# A Helical Minibinder on an Fe-S Oxidoreductase from *Sulfuricurvum*

## The starting design and how it sits

The target is an Fe-S oxidoreductase from an unclassified *Sulfuricurvum*; the sequence used may be one domain of it. The binder is an 86-residue helical minibinder. Every structure and every ranking here is computed, not measured, so whether any of these designs really binds is unknown.

Target sequence: MQTVIPATATTPKITIDKSRNFFSFEGESFPEDVKAFFDPIMSPIESHLRSLNDSQVTFEFFLTYFNSASTKVFFNLFTLLEDVSEFNLINVDWKFHAEDDTAEEFGREFQEDLSNVNFNFVAI

Starting design: SKKKISEEQYEEIYEIITERFKERLDIADELFKQKVLRVIKKFKDSDDEEEMLKKLEKLLERHEAHVERIIHKYEQDLEELEKLAQ

A model of the two together, with the target as the first chain:
Amino acid sequence: MQTVIPATATTPKITIDKSRNFFSFEGESFPEDVKAFFDPIMSPIESHLRSLNDSQVTFEFFLTYFNSASTKVFFNLFTLLEDVSEFNLINVDWKFHAEDDTAEEFGREFQEDLSNVNFNFVAI
Amino acid sequence: SKKKISEEQYEEIYEIITERFKERLDIADELFKQKVLRVIKKFKDSDDEEEMLKKLEKLLERHEAHVERIIHKYEQDLEELEKLAQ
């Protein structure tokens, strides 16, 4: 069963499909209260991921803008992905508009020092 | 007027360019902070202090390079704006 949290003016569209181990973040992220928005979303994702063994997981990101507060949330998520990659195959599709050098660069900054998470950079 | 853009348009564009510059710096600083904390945490119980210091030095070099690229982009955007004002 798939859960979709629709995008708003300040928050991304979020797709959560635990049965297929697929998670997607799309759009812009600068919520007024980053913790209030993301905690109810990230906590169940973390619990799910930590329960997995020998599984394949795919995260998709297509972030056209995000602020520094959201950056911390995504950084913590990628750190979790590295942690669970010891027991699972973790794929991250980092999508960006071909002309958006800034979005690509931040994706590569997130990838830095994540040795077991498979990043795929997809120019659109 | 002889200018390609009005003074009001100039100020609006200048503000946008400057706010994007500040936002990019804030993101870069947050990434650097989090990467440093992650290295320190990984090496908290490690005997290999030399390897930790080597990783921290590399992070600093990368951060300085990242900030320089952000500054360069800001300078380029301002230069393009000045061309529109002439």

The binder lays two helices on the target. Helix 1 supplies most of the predicted contacts. Near its start, binder Glu23 and Arg24 meet target Tyr65 and Thr102. Further along, binder Ile27 and Leu31 rest on a greasy patch that includes target Phe66, Phe106 and Phe110, while Gln34, Lys35 and Arg38 lie along target Phe75. Helix 2 adds binder Arg62, His66 and Arg69, which face the target's acidic residues Glu105, Glu109, Glu112 and Asp113. The site is therefore part aromatic, part negatively charged.

Each candidate below makes one change to the current lead, which at first is this starting design. A candidate that ranks better becomes the new lead; otherwise the lead stays as it was.

## Arginines at the acidic rim: positions 38 and 69

The first candidate is R38V, near the far end of the helix 1 contact surface. It ranks far worse than the starting design, which remains the current lead. Arg38 lies against target Phe75 and hydrogen-bonds to Thr79 and to the backbone of Glu112. Val38 keeps only the Phe75 contact, probably because its short, nonpolar side chain cannot replace those polar bonds.

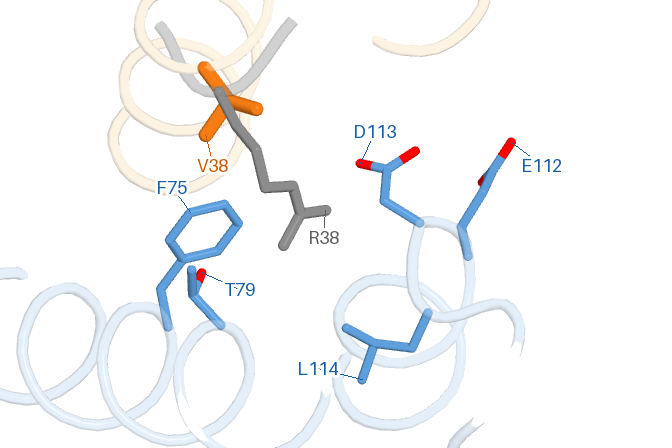
R38V, with the old side chain in gray, the new one in orange and target residues in blue, including Phe75, Thr79 and Glu112. Here and below, any dashes link polar atoms that lie close in one sampled model; the text goes by what most predictions agree on, which may be fewer bonds.

The next candidate, R69N, is on helix 2. It too ranks far worse, and the lead is unchanged. Arg69 forms salt bridges with target Glu105 and Glu109; Asn69 retains just a hydrogen bond to Glu105. The likely cost is the positive charge, which an acidic pair such as this should favor.

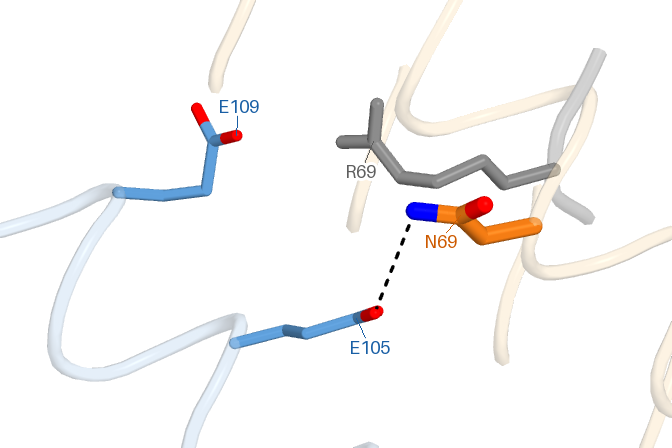
R69N beside target Glu105 and Glu109.

R38K returns to position 38 with the charge kept. The candidate ranks worse, so Arg38 stays in the lead. Lys38 still touches target Phe75, but the hydrogen bonds to Thr79 and the Glu112 backbone are gone. Charge alone, it seems, does not make up for them.

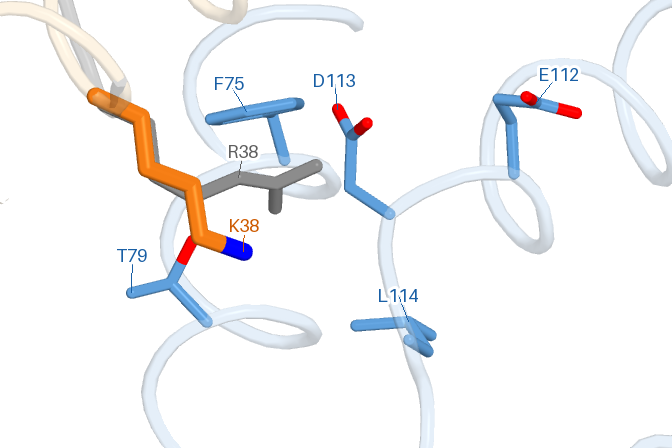
R38K, drawn with target Phe75, Thr79 and Glu112.

## The middle of helix 1: positions 30, 31, 34 and 38

E30W puts a large aromatic ring where Glu30 lies over target Thr71 and Lys72. This candidate ranks far worse and is not carried forward. Trp30 reaches Lys72 and Phe75, yet its neighbors lose contacts: binder Arg24 no longer hydrogen-bonds to Thr102, and Lys35 leaves Phe75. The ring is probably too bulky for this spot.

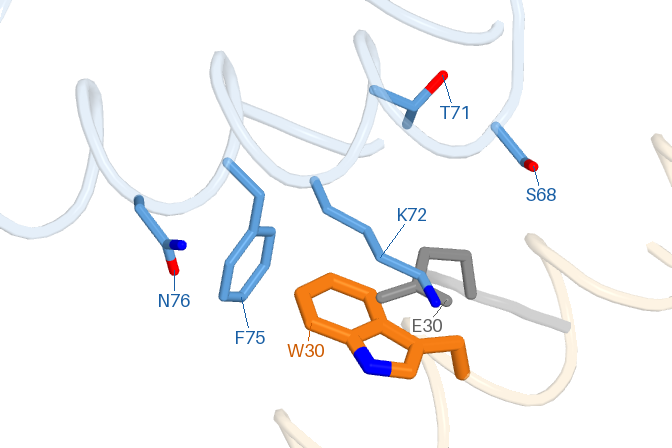
E30W, drawn with target Ser68, Thr71, Lys72 and Phe75.

L31A trims a side chain at the center of the helix. Ranked against the lead, it is far worse, and Leu31 stays. Leu31 fits among target Thr71, Phe106, Glu109 and Phe110; with Ala31, the prediction no longer places the binder reliably on the target. A plausible reading is that the small methyl group leaves this greasy patch underfilled.

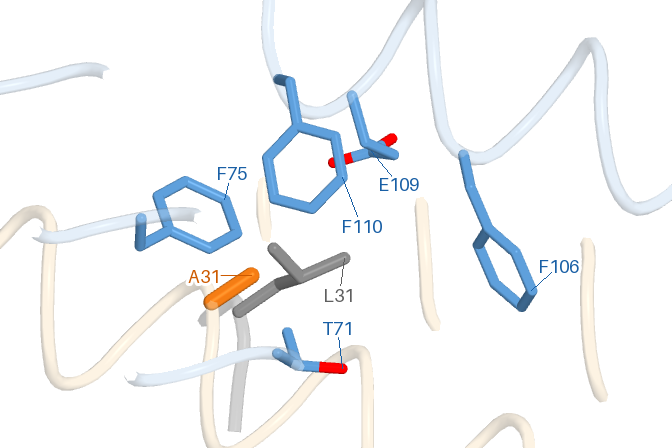
L31A, drawn with target Thr71, Phe75, Phe106, Glu109 and Phe110.

With Q34L, a polar side chain against target Phe75 becomes a greasy one. The candidate ranks better and becomes the current lead. Gln34 touches Phe75 alone, whereas Leu34 covers both Phe75 and Lys72, although binder Glu30 gives up its own contact with Lys72. Leucine's nonpolar surface likely suits the phenylalanine better.

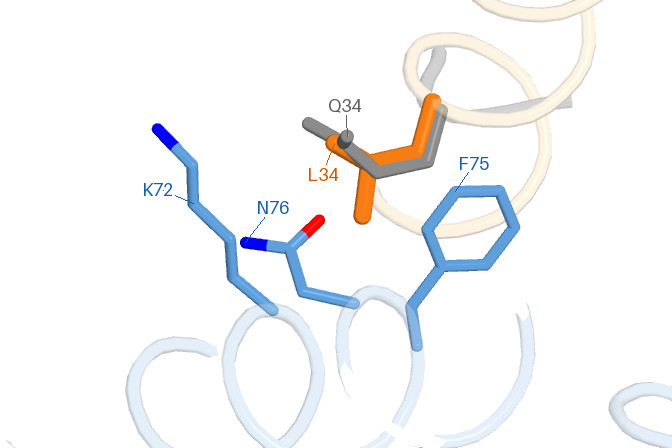
Q34L, drawn with target Lys72, Phe75 and Asn76.

R38H, made on the lead that now carries Leu34, tries a third replacement for Arg38. It ranks worse, and the arginine is kept. His38 still rests on target Phe75 but loses the contact and hydrogen bond with Thr79. Nearby, binder Lys35 trades its salt bridge with Glu112 for one with Asp113. The missing polar bond is the probable reason, as it could be for the other two replacements.

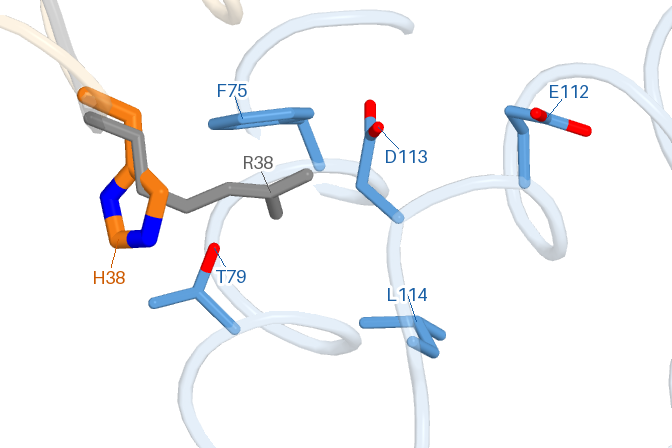
R38H, drawn with target Phe75, Thr79, Glu112 and Asp113.

L34E tests an acidic side chain at position 34. The result ranks worse, leaving Leu34 in place. Glu34 touches the same two target residues, Lys72 and Phe75, so the contacts alone do not explain the drop. Setting a charged group against Phe75 is one likely cost, and no salt bridge with Lys72 appears to offset it.

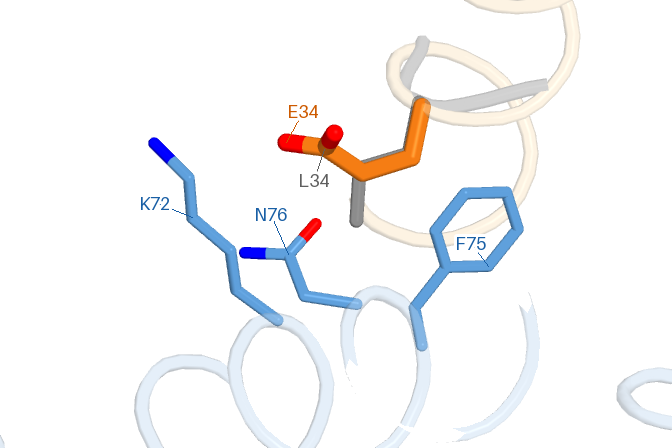
L34E, drawn with target Lys72, Phe75 and Asn76.

## The start of the helix 1 contact surface: positions 23, 24, 26 and 27

R24N shortens a charged side chain near target Thr102. This candidate ranks better and is the new lead. On paper it gives up a good deal: Arg24 hydrogen-bonds to Thr102 and forms a salt bridge with Glu105, while Asn24 simply rests on Phe106. The contacts do not clearly account for the gain; a smaller side chain may fit more easily beside Phe106.

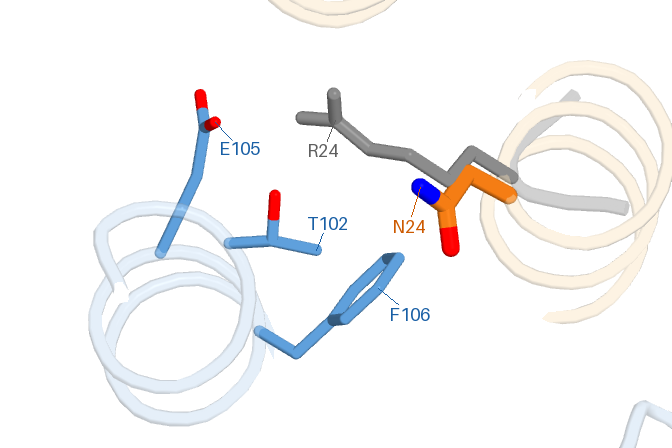
R24N, drawn with target Thr102, Glu105 and Phe106.

I27V takes a little bulk off the greasy side chain at position 27. It ranks about the same as the lead, so Ile27 is retained. Val27 keeps the contacts with target Phe66, Thr71 and Phe106 and adds Asn67, while binder Arg69 loses its salt bridge with Glu109. The two side chains are similar enough in size and character that a near tie is unsurprising.

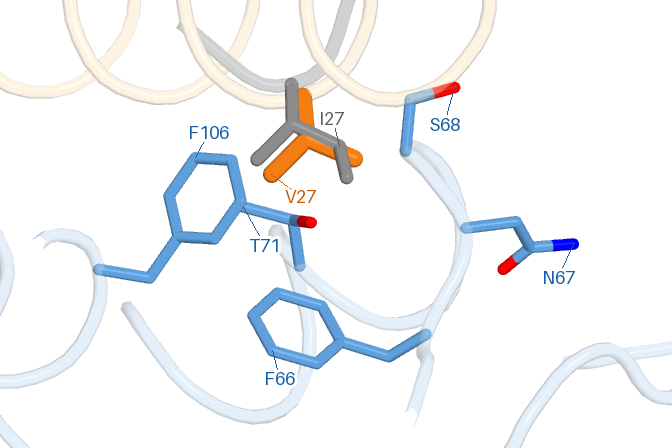
I27V, drawn with target Phe66, Asn67, Thr71 and Phe106.

D26A removes a charge at a position that only grazes target Ser68. The candidate ranks about level with the lead, which does not change. Ala26 touches Ser68 just as lightly. Around it, binder Glu23 swaps its hydrogen bond with Tyr65 for one to the Ser68 backbone. With so little contact at stake, a small effect makes sense.

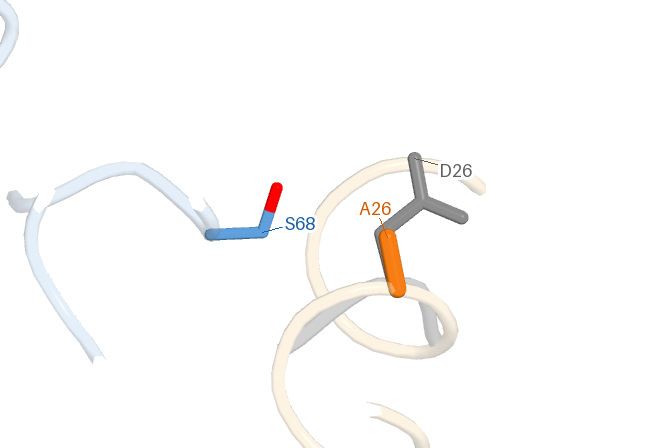
D26A beside target Ser68.

I27Y goes the other way from valine, adding a large polar-tipped ring. It ranks far worse, and Ile27 stays. Tyr27 still meets target Phe66 and Phe106 but loses Thr71, and binder Asn24 and Arg62 lose contacts as well. Since valine is tolerated here, the ring's extra size is the likeliest problem.

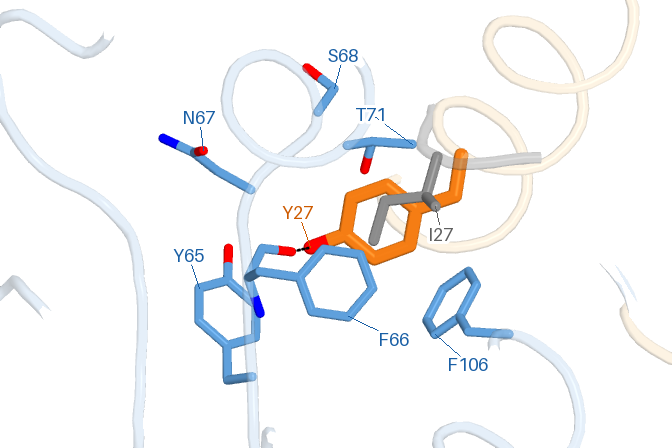
I27Y, drawn with target Tyr65, Phe66, Thr71 and Phe106.

E23M replaces an acidic side chain with a greasy one beside target Tyr65. Its ranking is about the same, and Glu23 remains. Met23 keeps the packing against Tyr65 but not the hydrogen bond. Its nonpolar contact with the ring may roughly balance that loss.

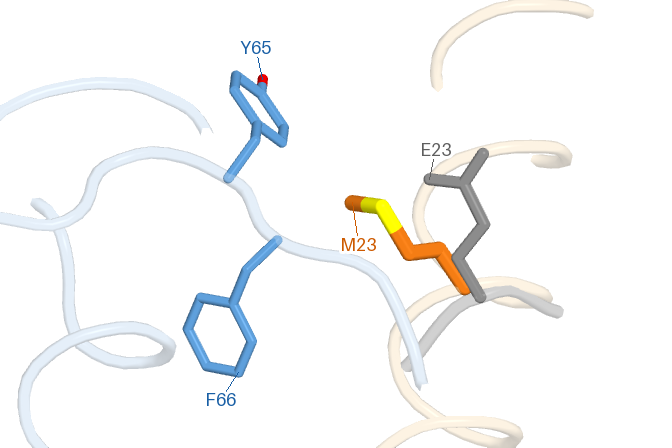
E23M, drawn with target Tyr65 and Phe66.

N24D changes the new Asn24 to its acidic counterpart. The candidate ranks far worse, so Asn24 is kept. The whole predicted pose shifts: position 24 leaves target Phe106 and hydrogen-bonds with Ser68 instead, while binder Glu23 loses Tyr65 and Ile27 loses Phe66. The added negative charge may sit poorly on a target surface rich in acids.

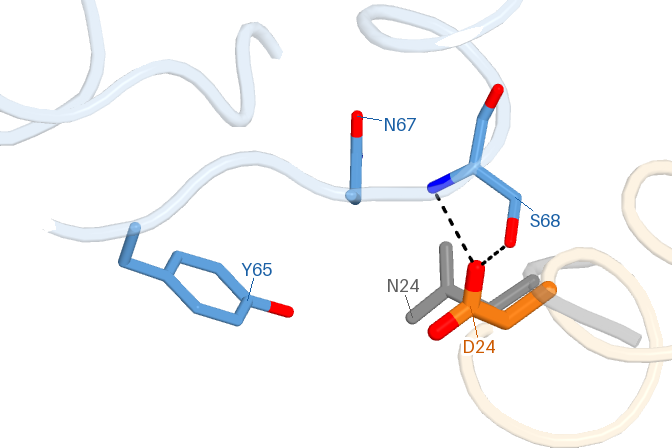
N24D, with the old binder laid onto the new pose, beside target Tyr65, Asn67 and Ser68.

## Lysine 35, then positions 26 and 23 again

K35L swaps a positive side chain facing the acidic residues for a greasy one. It ranks far worse, and Lys35 stays in the lead. Lys35 forms salt bridges with target Glu109 and Glu112 and hydrogen-bonds to the Glu109 backbone. Leu35 keeps only packing, on Phe75 and Glu112. The lost charge pairing is the probable cause.

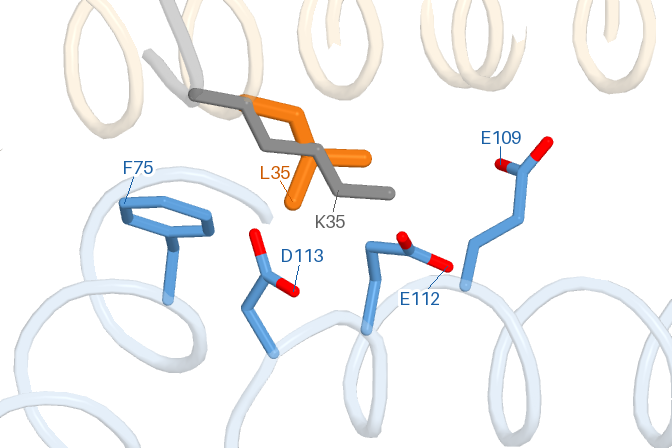
K35L, drawn with target Phe75, Glu109, Glu112 and Asp113.

D26N keeps the size of Asp26 but removes its charge. Once more the ranking is about the same, and the lead holds. Asn26 just brushes target Ser68, as Asp26 does, which fits a position that carries little of the interface.

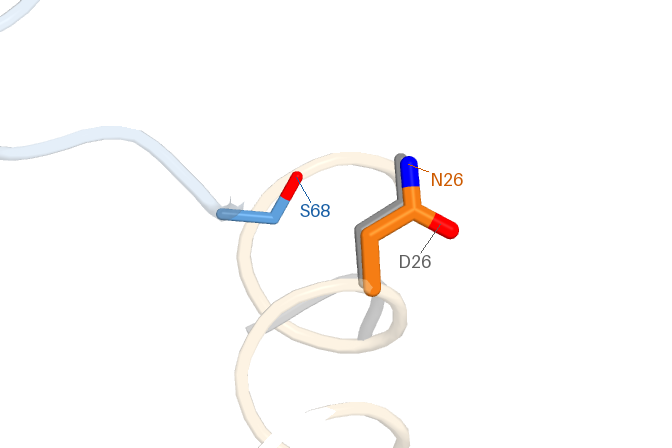
D26N beside target Ser68.

D26S places a small hydroxyl side chain there. This candidate also ranks about equal to the lead, so Asp26 remains. Ser26 gains a hydrogen bond to target Ser68, but binder Glu23 loses its bond to Tyr65 while gaining one to the Ser68 backbone. These exchanges may largely cancel.

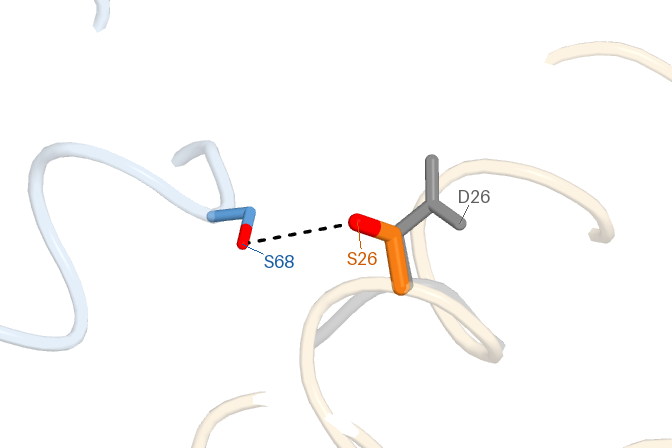
D26S beside target Ser68.

E23N gives position 23 a shorter, uncharged polar side chain. It ranks better and becomes the current lead. Glu23 packs on target Tyr65 and hydrogen-bonds to it; Asn23 keeps the packing and hydrogen-bonds to the backbone of Phe66 instead. A neutral polar group that satisfies the backbone while still covering the ring is a reasonable explanation.

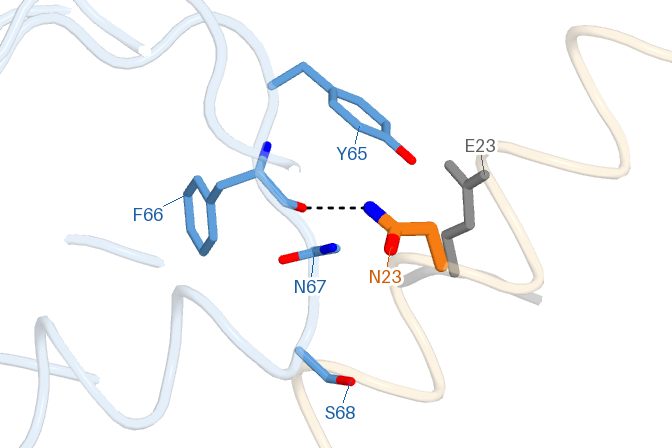
E23N, drawn with target Tyr65, Phe66, Asn67 and Ser68.

## The final design and what this target wants

The last lead is the best design overall. It carries Q34L, R24N and E23N, and is predicted to rank far better than the starting design.

Final design: SKKKISEEQYEEIYEIITERFKNNLDIADELFKLKVLRVIKKFKDSDDEEEMLKKLEKLLERHEAHVERIIHKYEQDLEELEKLAQ

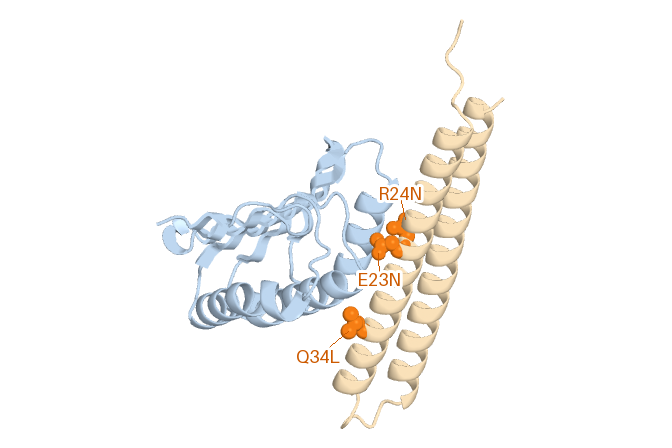
The whole final complex, with the target in pale blue, the binder in pale orange and the changed side chains as orange spheres.

The predictions favor a binder that matches both characters of this site. Against the greasy patch, they favor leucine at position 31, where alanine fails badly, and leucine at 34 over glutamine or glutamate. Position 27 accepts isoleucine or valine but not the bulk of tyrosine, and tryptophan at 30 is also disfavored.

Against the acidic residues, the predictions favor positive side chains: Lys35 over leucine and Arg69 over asparagine. Position 38 asks for more than charge, since arginine outranks lysine, histidine and valine, all of which lose hydrogen bonding. Binder Arg62 and His66 also face this region, but no change tests them.

At the start of the contact surface, asparagine is favored at both 23 and 24. The reason at 24 remains uncertain, though aspartate there is clearly disfavored. Position 26 tolerates alanine, asparagine or serine, so it offers little to gain or lose. The main things to avoid are oversized rings in the middle of helix 1, and losing the positive charges that face the target's glutamates.